# A Beta-Strand and Helix Minibinder: Side Chains at a Protein Interface

The target is the DUF3126 domain-containing protein from Alphaproteobacteria, possibly one domain of a longer chain.

Target sequence: MTPTEIEKLQRFLRQTFGNHGITLARRPEATDSAEFQINGETFGAVYKDEDEGELSYNVQMTVLSEDLD

Starting binder sequence: SGNVLIITIRILANGRLKVSVRIIRRGDDDDDDDEAVELLRRILRRYRGLEDDEGAFELSDAAFREFIDLLRRIIQRRLRRRRRRR

The two are predicted to dock like this:
Amino acid sequence: MTPTEIEKLQRFLRQTFGNHGITLARRPEATDSAEFQINGETFGAVYKDEDEGELSYNVQMTVLSEDLD
Amino acid sequence: SGNVLIITIRILANGRLKVSVRIIRRGDDDDDDDEAVELLRRILRRYRGLEDDEGAFELSDAAFREFIDLLRRIIQRRLRRRRRRR
């Protein structure tokens, strides 16, 4: 979404997780999403969701099932 | 031959957090979806989250931090495997 929303969301995530290595990297072609990074490594994306009249942000990460063991 | 899991962390307008898991199949076997979801749900229950009727877990900030630290270890393990492969 806007750079201001990204900065607010990045700050919220850093405070909530206690991790200053969290970075949301905006891409010019993706207006409602950003890359979710930890220590500079991309782990997924964050998507803004306003559908059905409720605002939420979805942080999506990919994990292999084999890495859960 | 492992499934890919998408973990979604939904940040609601009131600041509450919900965690849900979806599976993206990478094989031809549909039955693996249920097993992978159950494995992840067992892990989420270790952090004393409350599972709702939709299968999402509402976690306190501290439990969520511990869950994220677990994910970081798992992802670092996967990244080490990629480097060692070639």

Every structure and every outcome below comes from computation, not measurement, so read each effect as a plausible prediction that no experiment has checked.

## Strand 1 and helix 2

The first candidate makes two substitutions in the starting design, its parent: Ile7 to Trp in strand 1 and Arg77 to Asn in helix 2. Its predicted affinity is lower, so the parent stays. In the parent, Ile7 pairs backbone to backbone with the target's Met61 and rests on Val63, while the Arg77 side chain hydrogen-bonds to the backbone of Asp69. The model places neither new residue reliably. Trp is much bulkier than Ile, which may be part of the trouble, but the pair cannot be separated.

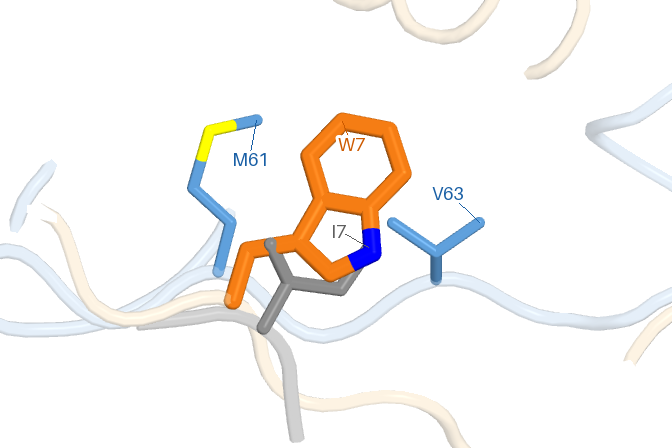
Ile7 to Trp, with the old side chain in gray, the new one in orange, and the target's Met61 and Val63 in blue. Here and below, any dashes link polar atoms that lie close in one sampled model; the text goes by what most predictions agree on, which may be fewer bonds.

The next candidate carries one substitution, Arg81 to Gln, in helix 2. The calculation rates it level with the parent, which is kept. Arg81 forms salt bridges with the target's Glu66 and Asp67; uncharged Gln81 keeps only a marginal contact with Asp67. Meanwhile the binder's Arg77 moves its hydrogen bond from the backbone of Asp69 to that of Glu66. Perhaps the other arginines nearby supply enough positive charge to cover the loss.

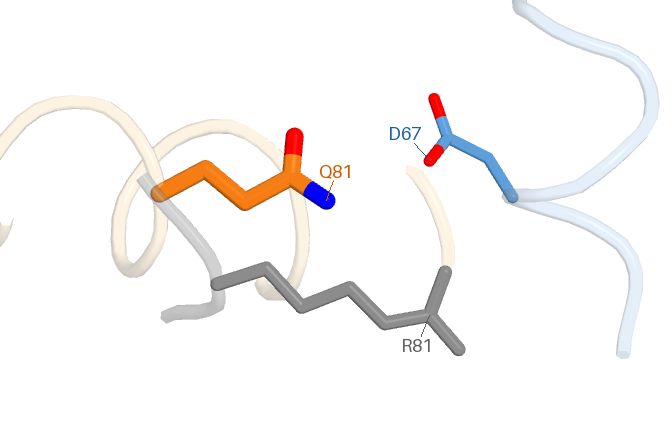
Arg81 to Gln beside the target's Asp67, with the old binder laid onto the new pose.

Now strand 1 and the loop after it change together: Ile9 to Leu and Ala13 to Phe. This candidate underperforms its parent in silico and is dropped. Ile9 starts with a backbone pairing to the target's Val59, and Ala13 only grazes Leu55. Neither replacement gets a dependable position in the model. Phe is far larger than Ala and may be hard to accommodate, though the result could equally come from position 9.

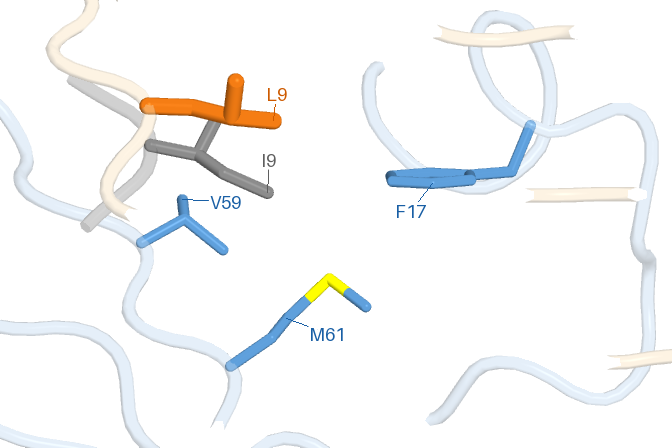
Ile9 to Leu, with the target's Phe17, Val59 and Met61.

Two strand 1 substitutions follow, Val4 to Ala and Arg10 to Lys. Predicted affinity is essentially unchanged, and the parent remains. Val4 lies against the target's Thr62; the smaller Ala4 makes only light contact with Thr62, Val63 and Leu64. Arg10 has a salt bridge to Asp49 and a hydrogen bond to Ser56, whereas Lys10 simply rests on Ser56 and Asn58. Both versions of residue 10 are positively charged, which may be why so little changes.

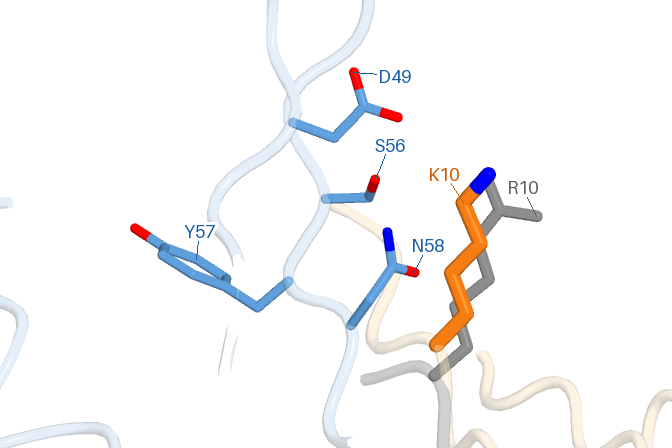
Arg10 to Lys, near the target's Asp49, Ser56, Tyr57 and Asn58.

## The start of helix 1

Here a single residue changes at the beginning of helix 1: Glu35 to Pro. The calculation strongly favors it, and the candidate becomes the new parent, carrying Pro35 forward. Glu35 has no steady contact with the target, but Pro35 lies against Leu68. Close by, the binder's Asp34 gains a hydrogen bond to Ser65 and Val4 reaches Leu64, while Asn3 loses its backbone pairing with Ser65. The likely inference is polarity: a nonpolar side chain suits Leu68 better than a charged one.

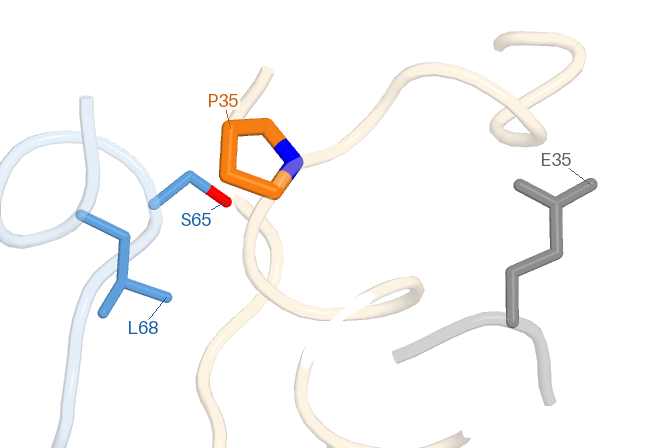
Glu35 to Pro near the target's Ser65 and Leu68, with the old binder laid onto the new pose.

## Strand 1 opposite Phe12 and Tyr57

Near the end of strand 1, the substitution is Ile11 to Tyr. It neither outperforms nor underperforms the parent in silico, so Ile11 stays. Ile11 touches the target's Phe12 and pairs through its backbone with Tyr57. Tyr11 keeps that pairing but moves its side chain from Phe12 to Tyr57. One aromatic contact replaces another, which may explain the even result.

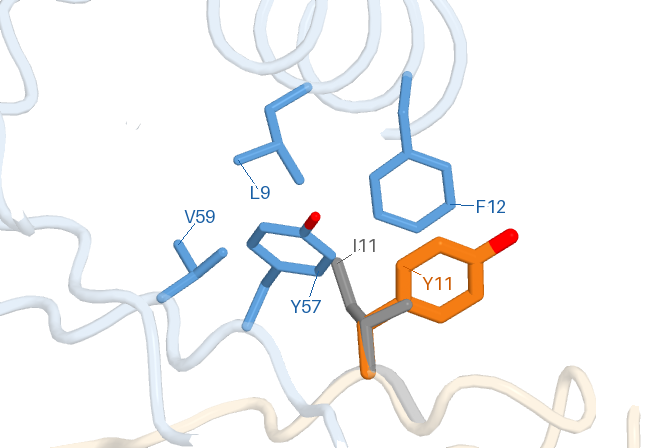
Ile11 to Tyr, with the target's Leu9, Phe12, Tyr57 and Val59.

The same position changes again, now alongside a second one in strand 1: Val4 to Ala and Ile11 to Leu. Predicted affinity is higher, and both substitutions pass into the new parent. Ala4 gives up Thr62 but still touches the target's Leu64. Leu11 keeps the backbone pairing with Tyr57 and, like Tyr11 before it, leans on Tyr57 instead of Phe12. That shift alone therefore does not explain the gain, and the credit cannot be divided between the two substitutions.

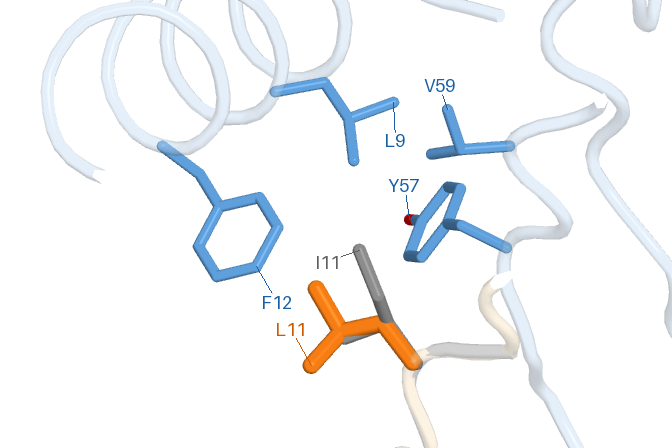
Ile11 to Leu, with the target's Leu9, Phe12, Tyr57 and Val59.

## Helix 2, the loop and the strand 1 surface

Two arginines of helix 2 become aromatic: Arg78 to Phe and Arg82 to Tyr. The calculation shows no real preference, and the parent is retained. Arg78 has salt bridges to the target's Glu41 and Asp67, a hydrogen bond to the backbone of Thr42, and contact with Phe43. Phe78 keeps only Glu41 and Phe43. Tyr82 still touches Glu41 but loses Arg82's salt bridge to it. New nonpolar contacts, such as the binder's Leu79 on Ile38, may offset the lost charge pairs.

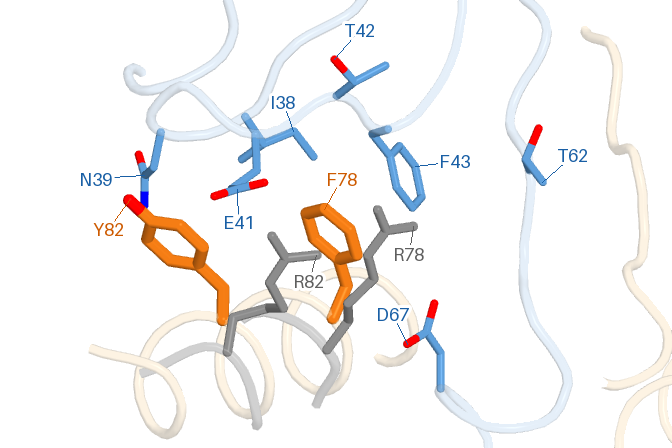
Arg78 to Phe and Arg82 to Tyr, with the target's Ile38, Asn39, Glu41, Thr42, Phe43, Thr62 and Asp67.

In the loop after strand 1, the substitution is Ala13 to Pro. Predicted affinity holds steady, and Ala13 stays. In this parent, Ala13 pairs through its backbone with the target's Leu55. Pro13 loses that bond and rests against Glu54 instead. The contacts do not show why the loss costs nothing.

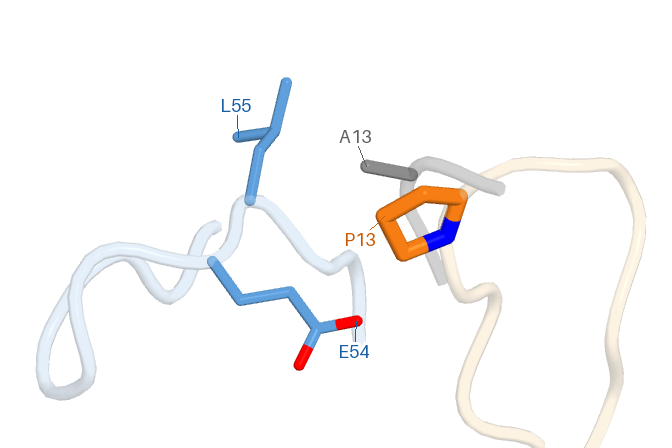
Ala13 to Pro, with the target's Glu54 and Leu55.

One substitution in strand 1 and one in helix 2 come next: Thr8 to Asn and Arg82 to His. The candidate matches its parent in the calculation and is not carried forward. Thr8 touches the target's Asn58; Asn8 does too, and adds a hydrogen bond. His82 stays against Glu41, with a hydrogen bond where Arg82 has a salt bridge. Polar side chains replace polar ones here, and both neighbors are kept, which fits the flat result.

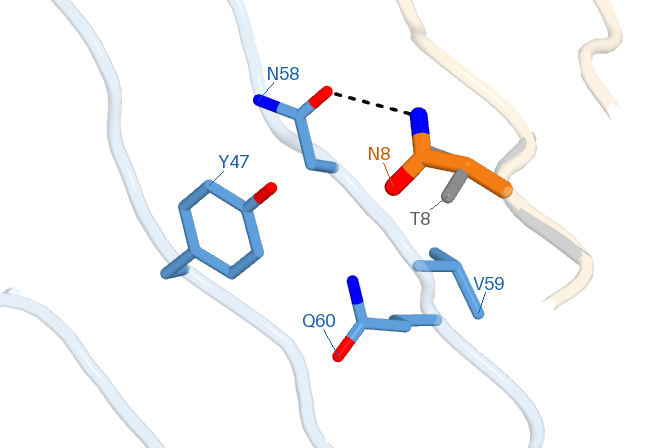
Thr8 to Asn, with the target's Tyr47, Asn58, Val59 and Gln60.

Two arginines then become lysines, Arg10 to Lys in strand 1 and Arg81 to Lys in helix 2. Predicted affinity does not move appreciably, so both arginines remain. Lys10 loses the hydrogen bond to the target's Ser56 and the contact with Asn58, but still rests on Ser56. Lys81 keeps Arg81's hydrogen bonds to the backbones of Glu66 and Asp69. The preserved positive charge is a reasonable explanation.

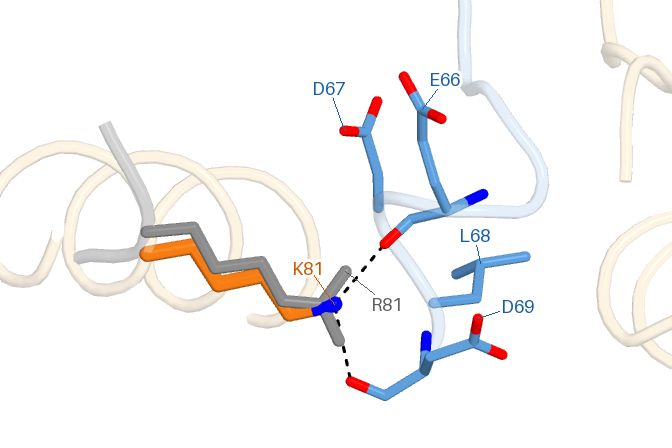
Arg81 to Lys, with the target's Glu66, Asp67, Leu68 and Asp69.

## Helix 2 against Phe43

This candidate combines Arg22 to Leu in strand 2 with Arg78 to Ala in helix 2. It outperforms the parent in silico, and both substitutions are carried forward. Residue 22 has no steady target contact before or after. Ala78 gives up the salt bridges to Glu41 and Asp67 and the hydrogen bond to Thr42, yet still touches Phe43 and Asp67. The binder's Leu79 now reaches Ile38 and Glu41 as well as Phe43. A small residue at 78 may leave it room, although a contribution from Leu22 cannot be excluded.

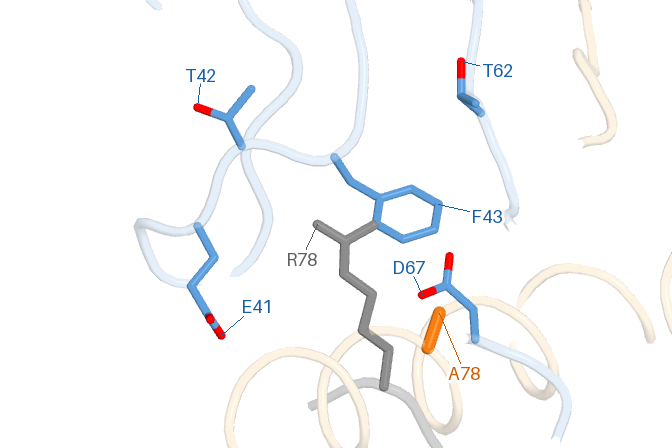
Arg78 to Ala, with the target's Glu41, Thr42, Phe43, Thr62 and Asp67.

Still in helix 2, the next pair is Leu79 to Ala and Arg85 to Lys. Predicted affinity is much lower, and the parent stands. Leu79 touches the target's Ile38, Glu41 and Phe43; Ala79 keeps only Phe43. Lys85 exchanges Arg85's salt bridge to Asp67 and hydrogen bond to the backbone of Glu66 for a salt bridge to Glu66. Losing nonpolar surface at 79 is a plausible cause, but the pair does not isolate it.

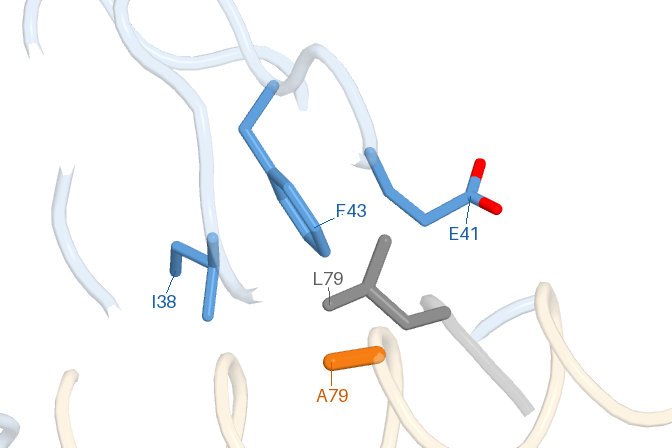
Leu79 to Ala, with the target's Ile38, Glu41 and Phe43.

Strand 1 and helix 2 change together again: Arg10 to Lys and Ala78 to Val. The calculation disfavors this candidate, and the parent is kept. Lys10 loses the hydrogen bond to Ser56 but remains against it. Val78 touches the same target residues as Ala78, Phe43 and Asp67, yet the neighboring Leu79 loses Ile38 and Glu41. The extra bulk of Val may crowd Leu79, though the two substitutions are not separated.

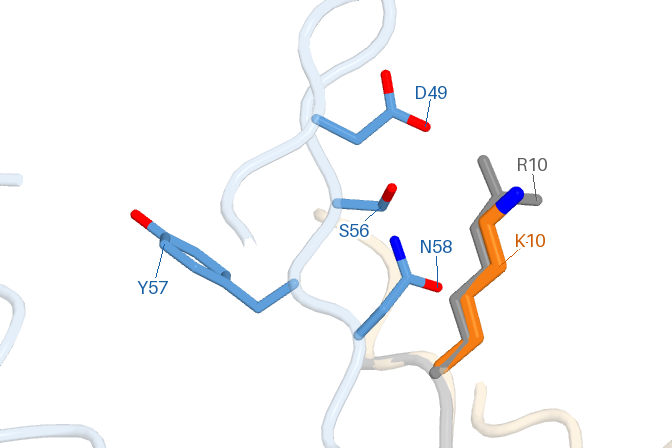
Arg10 to Lys, with the target's Asp49, Ser56, Tyr57 and Asn58.

## Strand 1 beside the target's C-terminal residues

Near the start of strand 1, the substitution is Ala4 to Ile. It underperforms the parent by a wide margin in silico, so Ala4 stays. Both side chains lie against the target's Leu64. The losses appear next door in the binder: Asp34 and Ala36 let go of Ser65, and Pro35 leaves Leu68. Ile is much larger than Ala, and its bulk may disturb this neighboring region.

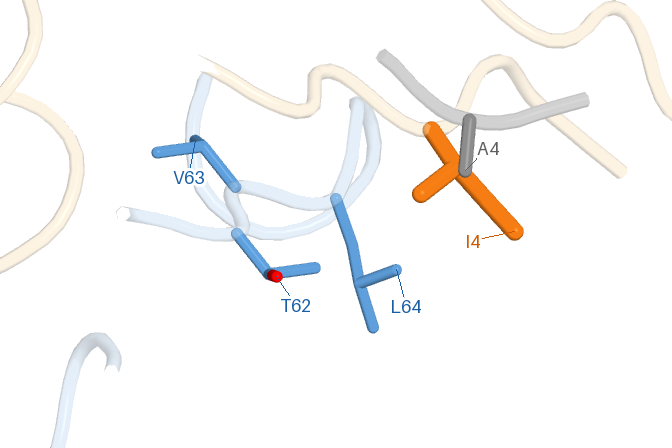
Ala4 to Ile, with the target's Thr62, Val63 and Leu64.

The next candidate pairs Asn3 to Val, just before strand 1, with Leu71 to Lys in helix 2. Its predicted affinity falls sharply, and neither substitution is kept. Asn3 makes backbone hydrogen bonds to the target's Ser65, and Leu71 lies against Phe17. The model settles on no reliable position for either replacement. A charged Lys is a poor match for aromatic Phe17, but Val3 may share the blame.

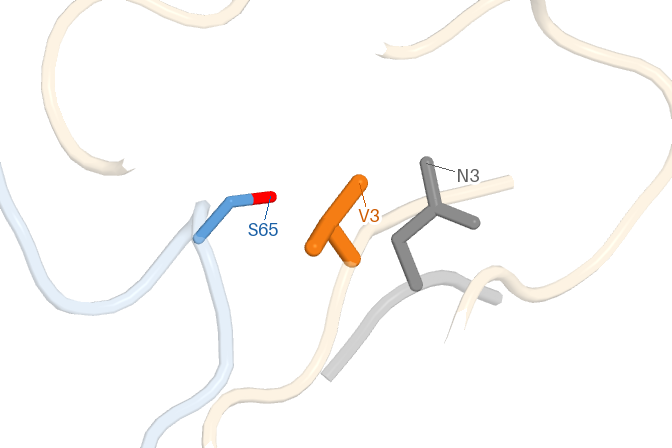
Asn3 to Val, with the target's Ser65.

Position 7 returns on its own, as Ile7 to Thr in strand 1. The calculation heavily disfavors it, and Ile7 remains. The backbone pairing with the target's Met61 survives, so that bond is not the problem. Elsewhere in the binder, Ala4 loses Leu64, and Arg10 and Asp34 lose their hydrogen bonds to Ser56 and Ser65. Thr is smaller and more polar than Ile, which may suit this nonpolar stretch poorly.

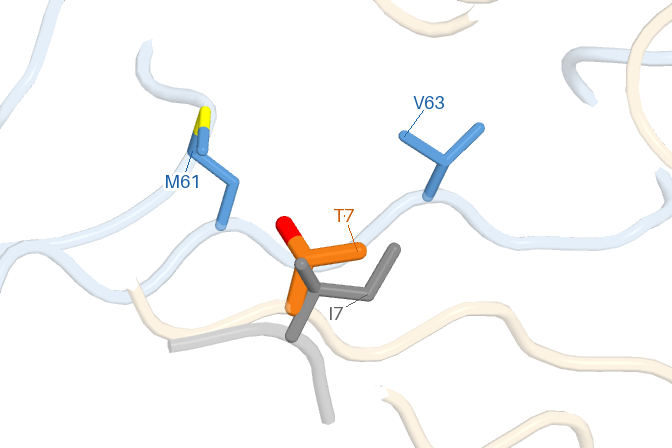
Ile7 to Thr, with the target's Met61 and Val63.

In the same strand, the substitution is Leu5 to Asp. Predicted affinity drops by a large amount, and the parent is retained. Leu5 pairs through its backbone with the target's Val63, whereas Asp5 has no dependable placement. A negative charge is likely to be unwelcome near nonpolar Val63 and Leu68.

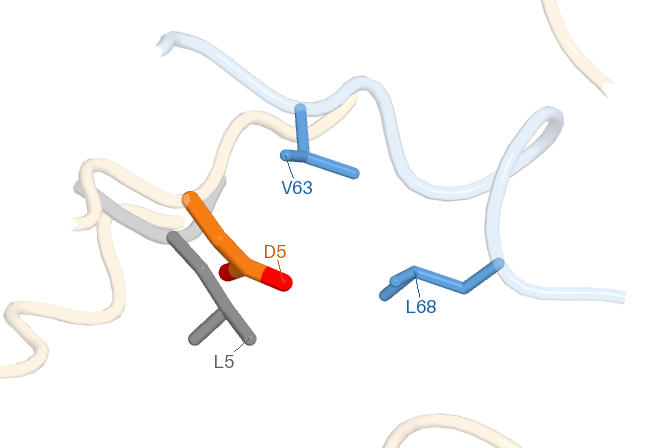
Leu5 to Asp, with the target's Val63 and Leu68.

## The assembled interface

The best design overall is the parent that carries Val4 to Ala, Ile11 to Leu, Arg22 to Leu, Glu35 to Pro and Arg78 to Ala. Its predicted affinity is far higher than that of the starting design.

Best binder sequence: SGNALIITIRLLANGRLKVSVLIIRRGDDDDDDDPAVELLRRILRRYRGLEDDEGAFELSDAAFREFIDLLRRIIQRALRRRRRRR

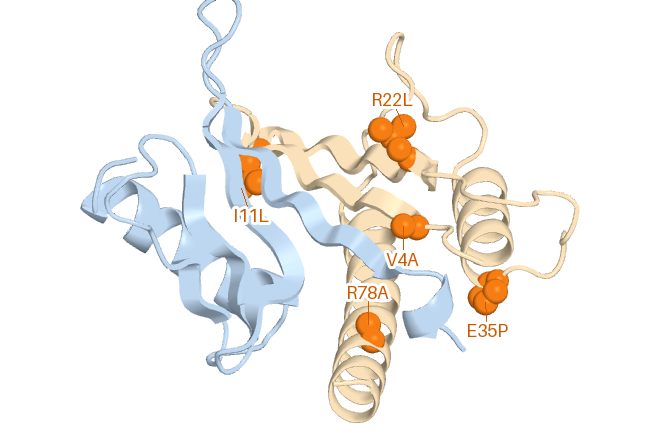
The whole final complex, with the target in pale blue, the binder in pale orange, and the side chains that differ from the start as orange spheres.

## What this target wants from a binder

The predictions favor a binder strand that pairs with the target's backbone from Leu55 to Ser65. Along it, position 5 should stay nonpolar, since Asp fares very badly, and position 7 favors Ile over Thr; Trp also does poorly there, though only in a pair. Position 4 favors small Ala over Ile. Leu at 11 belongs to a favored pair, while Tyr alone is neutral.

At the start of helix 1, the predictions favor nonpolar Pro35 against Leu68, the clearest gain from a single substitution. In helix 2, they point to Leu79 for Ile38 and Phe43, with small Ala78 beside it, and to Leu71 against Phe17. These three lessons rest on paired substitutions and stay tentative.

Charge is more forgiving. Arg81 tolerates Gln or Lys, and Arg10 to Lys is neutral in two of its three pairings. The remaining arginines still suit the acidic Glu41, Glu66 and Asp67. What the predictions advise against is extra bulk at position 4, polar or charged residues in the nonpolar core of strand 1, and, less certainly, trimming Leu79.